# Reading a helical minibinder against an NTF2-family protein, one mutation at a time

The target is a nuclear transport factor 2 family protein from Alphaproteobacteria; the sequence shown may be one domain of it. The binder is a 78-residue helical minibinder.

Target: MDKIHLAQFAEATAHNDPDTAFKHVSEHIVLHSPIFDDAFIGKAEVRRVIQAVKSIVDATARTGIAEGDDRVVVFNTITLGGVSAETAELIQVDADGLIDRITVMWRPLRALLEGQGRLAGLLGRDR

Starting binder: SDLEREVLRVFRDPRRSAEDKRRFLEEAVARLERSGDREEIGEIFASLFLQFAGPGGEELFRTISEVFRRYLERLERQ

Computed backbone of the complex, before any changes:
């Protein structure tokens, strides 16, 4: 599976260039939140979610990567509001190599609660 | 892949300069271009960017970006 779009997304995201990054995302992308039950659907909505999460995260450190044919899992630690979380992000690509699904997982529960408290108003979700 | 693992090993080697790592990566990409293996090129760059995006990886991330952008320019000319 071609991962050139994923590479371009990763490079642009690291340079805080969401306009370039989101050229490599499917219009039909689905993001599954670690906090909110319902998925975020579509390029514009997912971009809004990612930017909101970045606005509340104070620090990030990469801790690992696992790769498959059409997917990668990226492991990080993050801090927000004085709380630390371990995170995993499963990123999947479609047949054209565009990112079409992101599934985000956090632990521990106190990090999820801190995130929910900060993000609910920003994203218009209560659960 | 074997080549992807070798590239990562080279990039993690603190005894190698950024220039040596750049040259190694450019040679790996050129070899894969000649064999038409765009999937493996994409895998290598994705792995490198995701590996070195965090704090402390800025010099290597810049090195990887330079090689990547030259590769993308070659693709656009085709």
């Amino acid at each position: 599976m071609d991962k050139i779009h994923l590479a371009q997304f990763a490079e642009a995201t690291a340079h805080n260039d969401p306009d370039t990054a989101f050229k490599h995302v499917s219009e039909h992308i689905v993001l599954h939140s670690p906090i909110f039950d319902d998925a975020f659907i579509g390029k514009a909505e997912v971009r809004r979610v990612i930017q909101a999460v970045k606005s509340i995260v104070d620090a990030t450190a990469r801790t690992g990567i696992a790769e498959g044919d059409d997917r990668v899992v990226v492991f990080n630690t993050i801090t927000l509001g004085g709380v630390s979380a371990e995170t995993a992000e499963l990123i999947q690509v479609d047949a054209d190599g565009l990112i079409d699904r992101i599934t985000v997982m956090w632990r521990p529960l106190r990090a999820l609660l801190e995130g929910q408290g900060r993000l609910a108003g920003l994203l218009g979700r209560d659960r | 892949s074997d080549l992807e693992r070798e590239v990562l090993r080279v990039f993690r080697d603190p005894r190698r300069s950024a220039e040596d790592k750049r040259r190694f990566l450019e040679e790996a990409v050129a070899r894969l271009e000649r064999s038409g293996d765009r999937e493996e090129i994409g895998e290598i760059f994705a792995s490198l960017f995701l590996q070195f995006a965090g704090p402390g990886g800025e010099e290597l991330f810049r090195t990887i970006s330079e090689v990547f952008r030259r590769y993308l320019e070659r693709l656009e000319r085709q």

Each binding label here comes from scoring the interface of a predicted structure, so shapes and outcomes alike are computed, not measured.

The site combines a target helix (including I4, L6, A7, Q8, A10, E11, A14 and H15), nearby strands (R62, I65, E67, V72, V74) and the loop at the start of the chain (M1, D2, K3). It is a greasy surface with charges around it. The binder covers it mainly with helices 3 and 4. L50 reaches I65, V72 and V74, F49 sits over A7 and E11, and F61 covers E11, A14 and H15. On helix 1, E4 lies near the target's E67, two negative charges side by side.

Each round tests mutations on the template, meaning the best design so far.

## Round 1: F68R

F68, on helix 4, rests against the target's A7, Q8 and E11. The mutation swaps its aromatic ring for a long, positively charged chain. Does F68R help or hurt the binder's predicted binding to the target?

Result: Hurts, by a large predicted margin. The template stays as it was. The model no longer places the binder confidently, so there are no new contacts to read. Losing a greasy ring beside A7 is a likely reason, and a positive charge near E11 doesn't appear to make up for it.

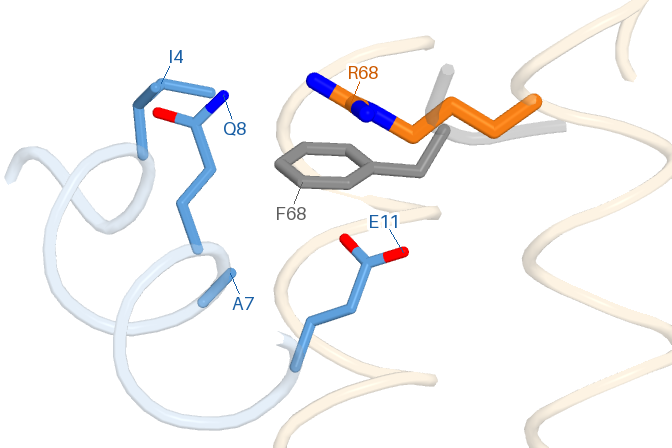
Close-up of F68R, with the old side chain in gray, the new one in orange and target residues I4, A7, Q8 and E11 in blue. Here and below, any dashes link polar atoms that lie close in one sampled model; the discussion ignores those that don't recur across predictions.

## Round 2: R38I, G42P, L72F

On helix 3, R38 comes near the target's D2, and G42 lies loosely by K3, I4 and A7. On helix 4, L72 sits against Q8. Is R38I with G42P and L72F a gain-of-affinity combination in the predictions?

Result: No, predicted affinity falls sharply, and the template is kept. The binding pose is no longer confident. Proline commonly disrupts helices, so G42P may be to blame, but the three mutations were never separated.

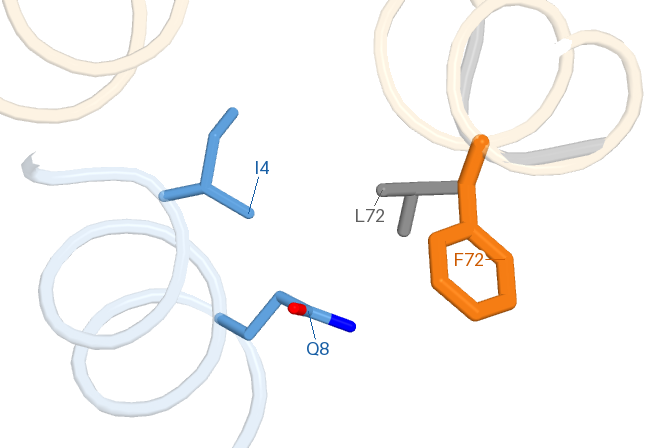
Close-up of L72F, laid onto the template's pose, with target residues I4 and Q8.

## Round 3: Q51M, S65N, L72I

Q51, on helix 3, lightly touches the target's R62 and I65. On helix 4, S65 hydrogen-bonds to E11 and L72 rests against Q8. Which direction does predicted binding move with Q51M, S65N and L72I together?

Result: Downward, and far. The template is unchanged. M51 keeps the light contacts and N65 keeps the bond to E11, while I72 only grazes I4 and Q8. That small loosening doesn't explain so large a drop.

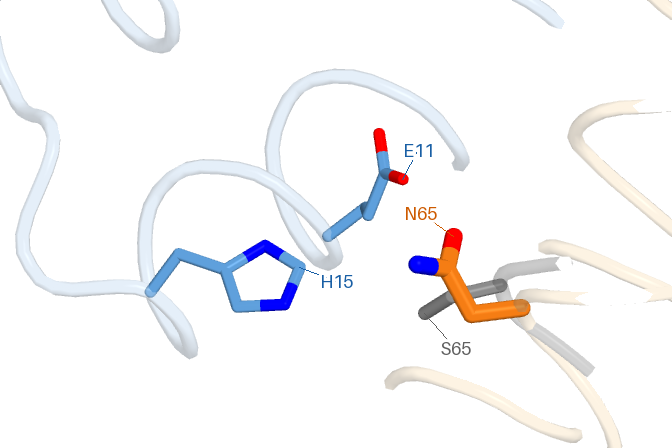
Close-up of S65N, with target residues E11 and H15.

## Round 4: F68Y

Back at F68, beside the target's A7, Q8 and E11, this mutation keeps the ring and adds a hydroxyl. Consider F68Y. Does it raise, lower or preserve predicted binding to the target?

Result: Lowers it, by a lot. The template keeps F68. Again the model finds no dependable pose. The added polar group may sit poorly at a mostly greasy contact.

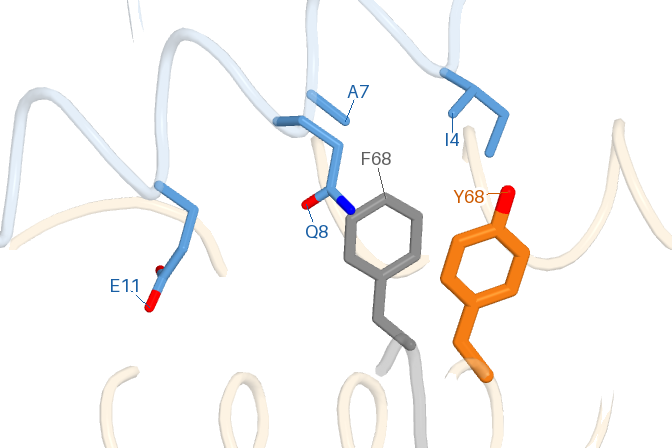
Close-up of F68Y, with target residues I4, A7, Q8 and E11.

## Round 5: L50D

L50, on helix 3, nestles among the target's A10, I65, V72 and V74, and its backbone hydrogen-bonds to R62. Does replacing it with aspartate, L50D, help or hurt predicted binding?

Result: Hurts, severely, so L50 stays in the template. Confidence in the pose is lost. The probable reason is simple: a negative charge is a poor match for a pocket lined with alanine, isoleucine and valines.

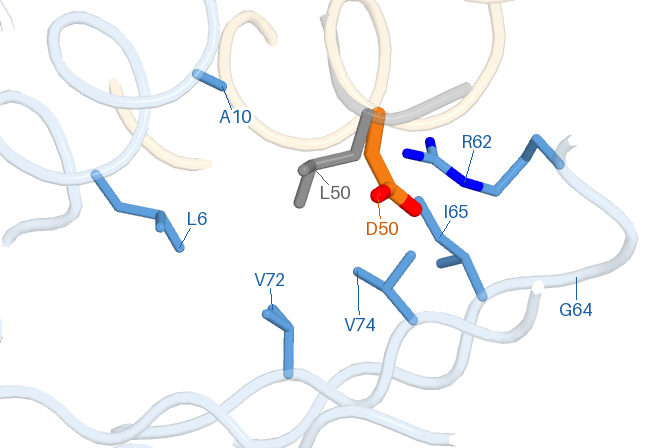
Close-up of L50D, laid onto the template's pose, with target residues L6, A10, R62, G64, I65, V72 and V74.

## Round 6: R38K, F45Y, F68L

R38 lies near the target's D2, F45 brushes A7, and F68 covers A7, Q8 and E11. The first two are on helix 3, the third on helix 4. Is this trio a gain-of-affinity change in the predictions?

Result: No, it greatly reduces predicted affinity, and the template stands. K38 still only nears D2, and Y45 lightly meets I4 and A7. L68 has just loose contacts with I4, Q8 and E11, and S65 no longer rests on E11. The smaller, non-aromatic L68 may cover less surface, though the mutations came as a group.

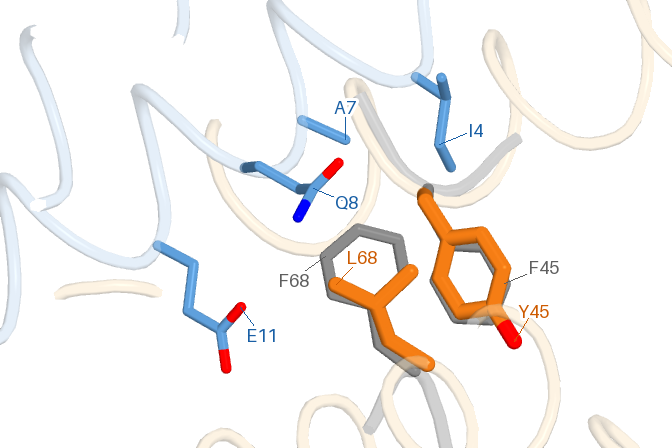
Close-up of F68L and F45Y, with target residues I4, A7, Q8 and E11.

## Round 7: A46M

A46, on helix 3, is a small residue against the target's L6 and A7. Methionine is longer and still greasy. Which way does predicted binding go with A46M?

Result: Downward, by a wide margin. A46 remains in the template. The pose becomes unreliable, which leaves no contacts to explain the loss. Greasy character alone is evidently not enough here.

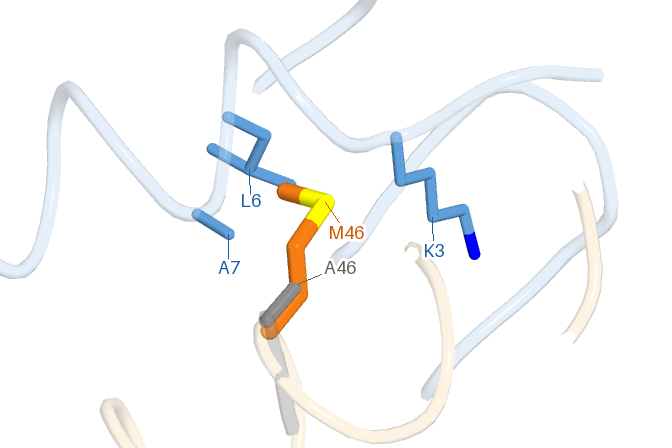
Close-up of A46M, laid onto the template's pose, with target residues K3, L6 and A7.

## Round 8: R69D

R69, on helix 4, makes no steady contact with the target. The mutation turns its positive charge negative. Does R69D raise, lower or preserve predicted binding?

Result: Lowers it, strongly, and the template is retained. The model loses its confident pose. The target's acidic E11 lies on the side facing helix 4, so a negative charge here may be unwelcome.

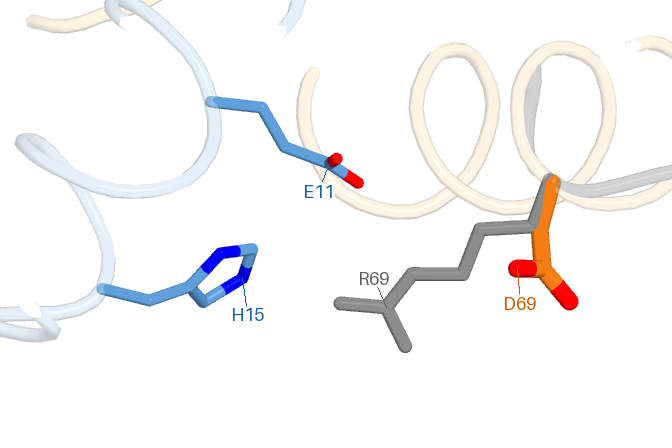
Close-up of R69D, laid onto the template's pose, with target residues E11 and H15.

## Round 9: A46L

Position 46 returns, with the template's alanine still against the target's L6 and A7. This time the replacement is leucine. Does A46L help or hurt predicted binding?

Result: Helps, and A46L becomes part of the new template. L46 rests on the same L6 and A7. Elsewhere R38 gains a salt bridge with D2, while E43 now sits near the like-charged E67. L50 loses its contacts with A10 and V72, and S65 its packing on E11. A larger greasy side chain plausibly suits L6 and A7, but the contacts don't show why leucine succeeds where methionine fails.

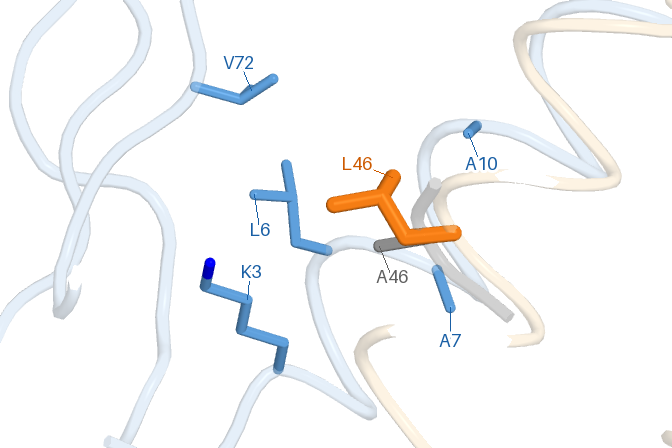
Close-up of A46L, with target residues K3, L6, A7, A10 and V72.

## Round 10: G54Q, E66S, R69D

In the L46 template, R69 forms a salt bridge with the target's E11. G54, in a loop, and E66, on helix 4, have no steady target contact. Do these three mutations together amount to a predicted gain of affinity?

Result: No, predicted affinity drops heavily. The L46 template carries on. No trustworthy pose emerges. R69D removes the positive partner of E11, a likely contributor, but the group can't be untangled from this round.

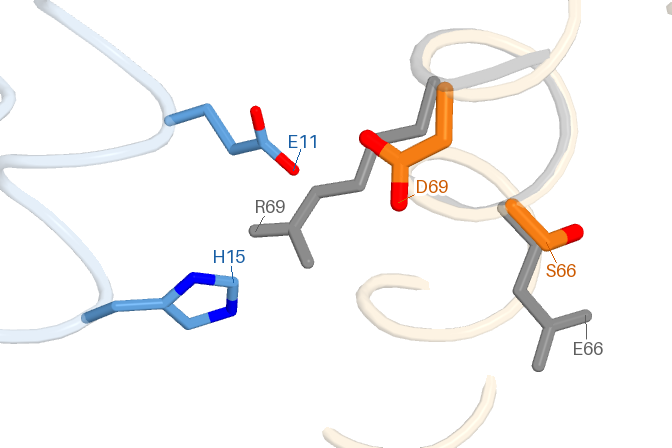
Close-up of R69D and E66S, laid onto the template's pose, with target residues E11 and H15.

## Round 11: E4V, L46E, F49Y

E4, on helix 1, sits near the like-charged E67 of the target. On helix 3, L46 lies on L6 and A7, and F49 on A7 and E11. Where does predicted binding move with all three changed?

Result: Downward, far below the template, which is kept. V4 touches nothing steadily. E46 still reaches L6 and A7 but brings a negative charge near E67, a plausible penalty. Y49 shifts to A10 and E11. No single mutation can be blamed.

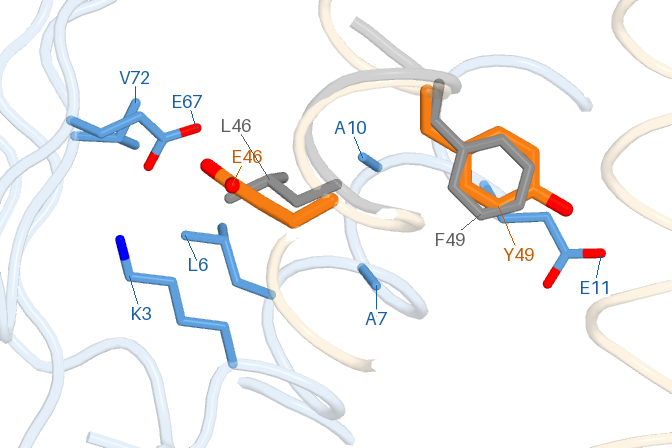
Close-up of L46E and F49Y, with target residues K3, L6, A7, A10, E11, E67 and V72.

## Round 12: E43D

E43, on helix 3, rests against the target's K3 and lies near E67. Aspartate keeps the charge on a shorter side chain. Consider E43D. Does it raise, lower or preserve predicted binding?

Result: Lowers it, though less drastically than most losses so far. The template keeps E43. D43 forms a salt bridge with K3, and L46 now touches K3 too, while Q51 loses I65. On contacts alone this looks like a fair trade, so the decline isn't well explained.

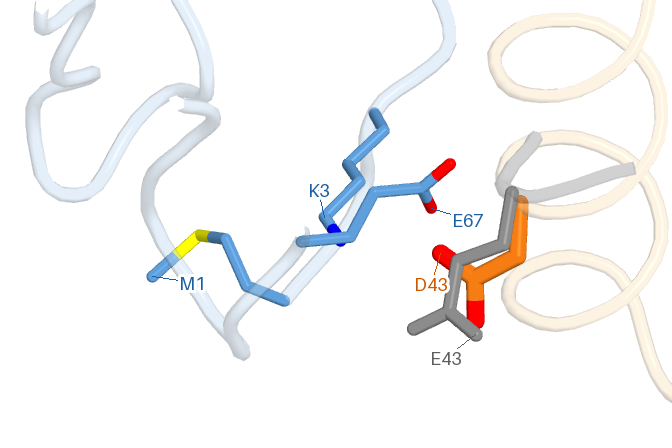
Close-up of E43D, with target residues M1, K3 and E67.

## Round 13: E4Q, E39T, L46D

E4 is close to the target's E67. E39, on helix 3, rests on M1 and hydrogen-bonds to its backbone, and L46 covers L6 and A7. Does changing all three help or hurt predicted binding?

Result: Hurts, by a large amount, leaving the template in place. The binder shifts on the target, and none of the three new residues holds a steady contact. Aspartate at 46 puts charge where a greasy side chain had been, a reasonable suspect but not an isolated one.

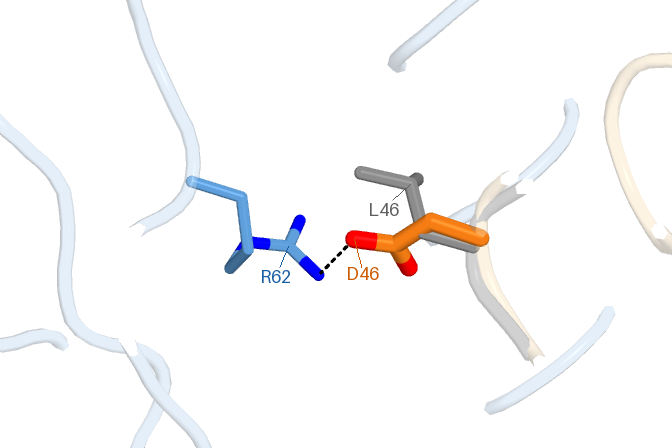
Close-up of L46D, with the old binder laid onto the new pose and target residue R62.

## Round 14: G54Q

G54 sits in the loop between helices 3 and 4, without steady target contact. Is G54Q, on its own, a gain-of-affinity substitution in the predictions?

Result: No, predicted affinity falls by a large margin, and G54 stays in the template. Q54 doesn't touch the target steadily either. E43 is no longer near E67, and Q51 loses I65. Glycine permits backbone shapes that other residues resist, so the loop itself may be what suffers.

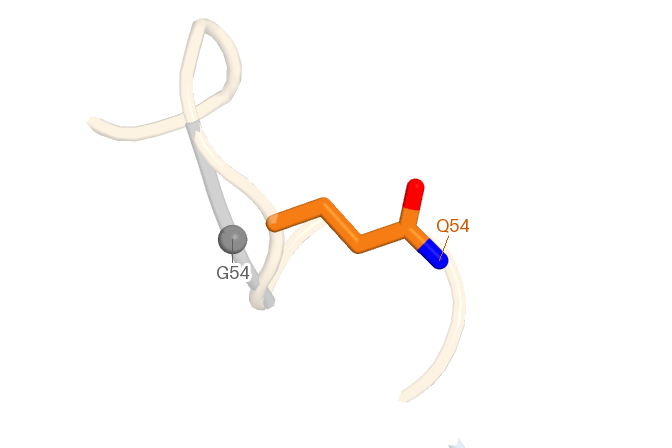
Close-up of G54Q, with the old binder laid onto the new pose and no target residue near enough to draw.

## Round 15: F68W

F68 still rests on the target's A7, Q8 and E11. Tryptophan is a larger aromatic residue. Which direction does predicted binding take with F68W?

Result: Downward, clearly but not drastically. F68 is retained. W68 meets I4, A7 and Q8 and adds a hydrogen bond to E11, while E43 moves away from E67. These contacts look respectable and don't account for the loss; the extra bulk may be hard to accommodate.

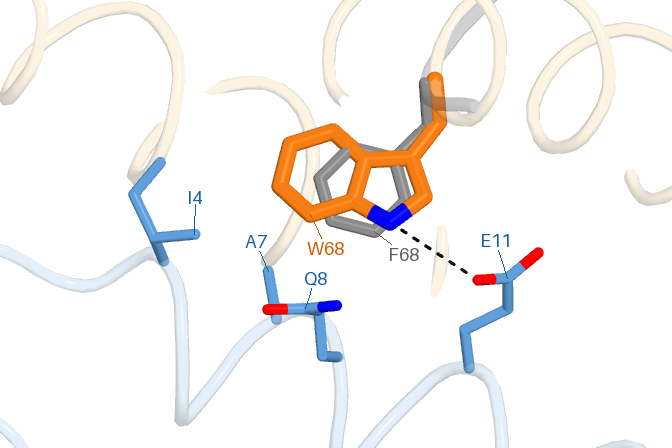
Close-up of F68W, with target residues I4, A7, Q8 and E11.

## Round 16: R38Y, L46Y, F49I

R38 forms a salt bridge with the target's D2, L46 lies on L6 and A7, and F49 on A7 and E11. Do R38Y, L46Y and F49I together raise, lower or preserve predicted binding?

Result: They lower it greatly, and the template is untouched. The pose is no longer credible to the model. R38Y gives up the charge that pairs with D2, which may contribute, but the shares can't be divided.

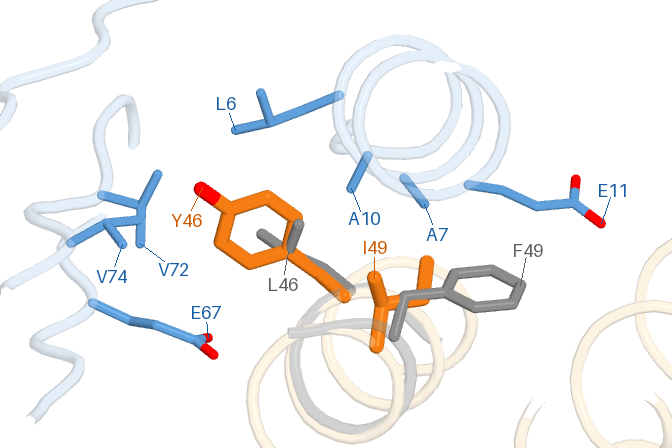
Close-up of L46Y and F49I, laid onto the template's pose, with target residues L6, A7, A10, E11, E67, V72 and V74.

## Round 17: E39Q, L46Y, L50F

E39 rests on the target's M1 and bonds to its backbone. L46 covers L6 and A7. L50 meets I65 and V74, with a backbone hydrogen bond to R62. Does this set help or hurt predicted binding?

Result: Hurts, again by a wide margin, so the template persists. Yet contacts grow: Y46 spreads over K3, L6, A7, E67 and V72 and hydrogen-bonds to E67, and F50 reaches A10, I65, V72, V74 and I91. Q39 keeps M1 but loses the bond. More contact evidently doesn't guarantee a better prediction, and the cause stays open.

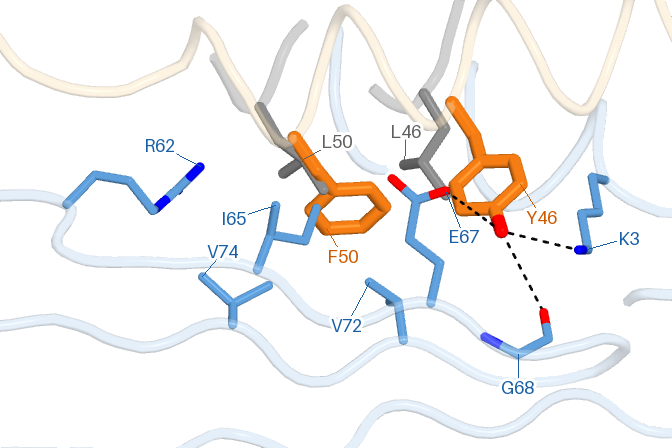
Close-up of L46Y and L50F, with target residues K3, R62, I65, E67, G68, V72 and V74.

## Round 18: E4K, E39K, E43D

Three acidic residues change together. E4 sits near the target's E67, E39 holds M1, and E43 lies by K3 and E67. Is the combination a predicted gain of affinity?

Result: Yes, predicted affinity improves, and all three mutations enter the template. K4 forms a salt bridge with E67, K39 with D69, and D43 with K3. K39 also rests on M1, despite lying near the like-charged K3, and F68 loses E11. Better charge matching is the likely reason. E43D alone did worse on the previous template, so the gain belongs to the group.

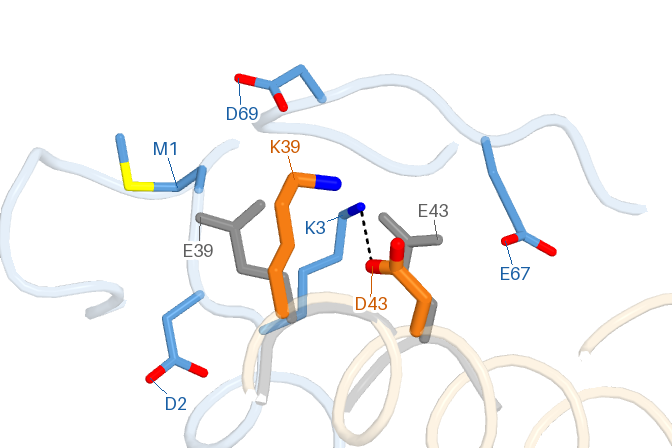
Close-up of E39K and E43D, with target residues M1, D2, K3, E67 and D69.

## The final design

The last template is the best overall, and its prediction is far better than the starting binder's. It carries E4K, E39K, E43D and A46L.

Final binder: SDLKREVLRVFRDPRRSAEDKRRFLEEAVARLERSGDRKEIGDIFLSLFLQFAGPGGEELFRTISEVFRRYLERLERQ

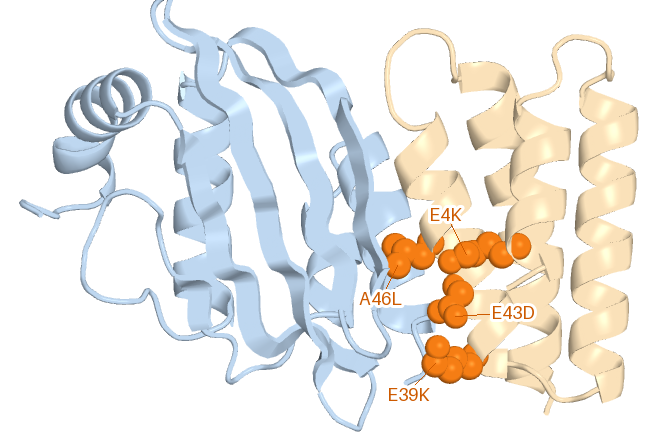
The whole final complex, with the target in pale blue, the binder in pale orange and the side chains that differ from the start as orange spheres.

## What this target wants from a binder

The predictions favor a greasy core with matched charges around it. At position 46, leucine suits the target's L6 and A7 best; methionine fails alone, while tyrosine and the acids fail only in groups. Position 50 favors leucine toward I65 and V74: aspartate alone is very poor, and phenylalanine was tested only in company. Position 68 favors phenylalanine, since arginine, tyrosine and tryptophan each do worse alone.

Around that core, charge should oppose charge. Lysines at 4 and 39 pair with the target's E67 and D69, and aspartate at 43 pairs with K3, though their benefit is shown only as a set. Arginine at 38 can pair with D2, but its replacements were never isolated. At 69, the predictions disfavor aspartate near E11.

Residues away from the interface matter too: the predictions favor keeping glycine at 54. Avoid burying charge in the greasy core, and don't treat a longer list of contacts as proof of a better binder.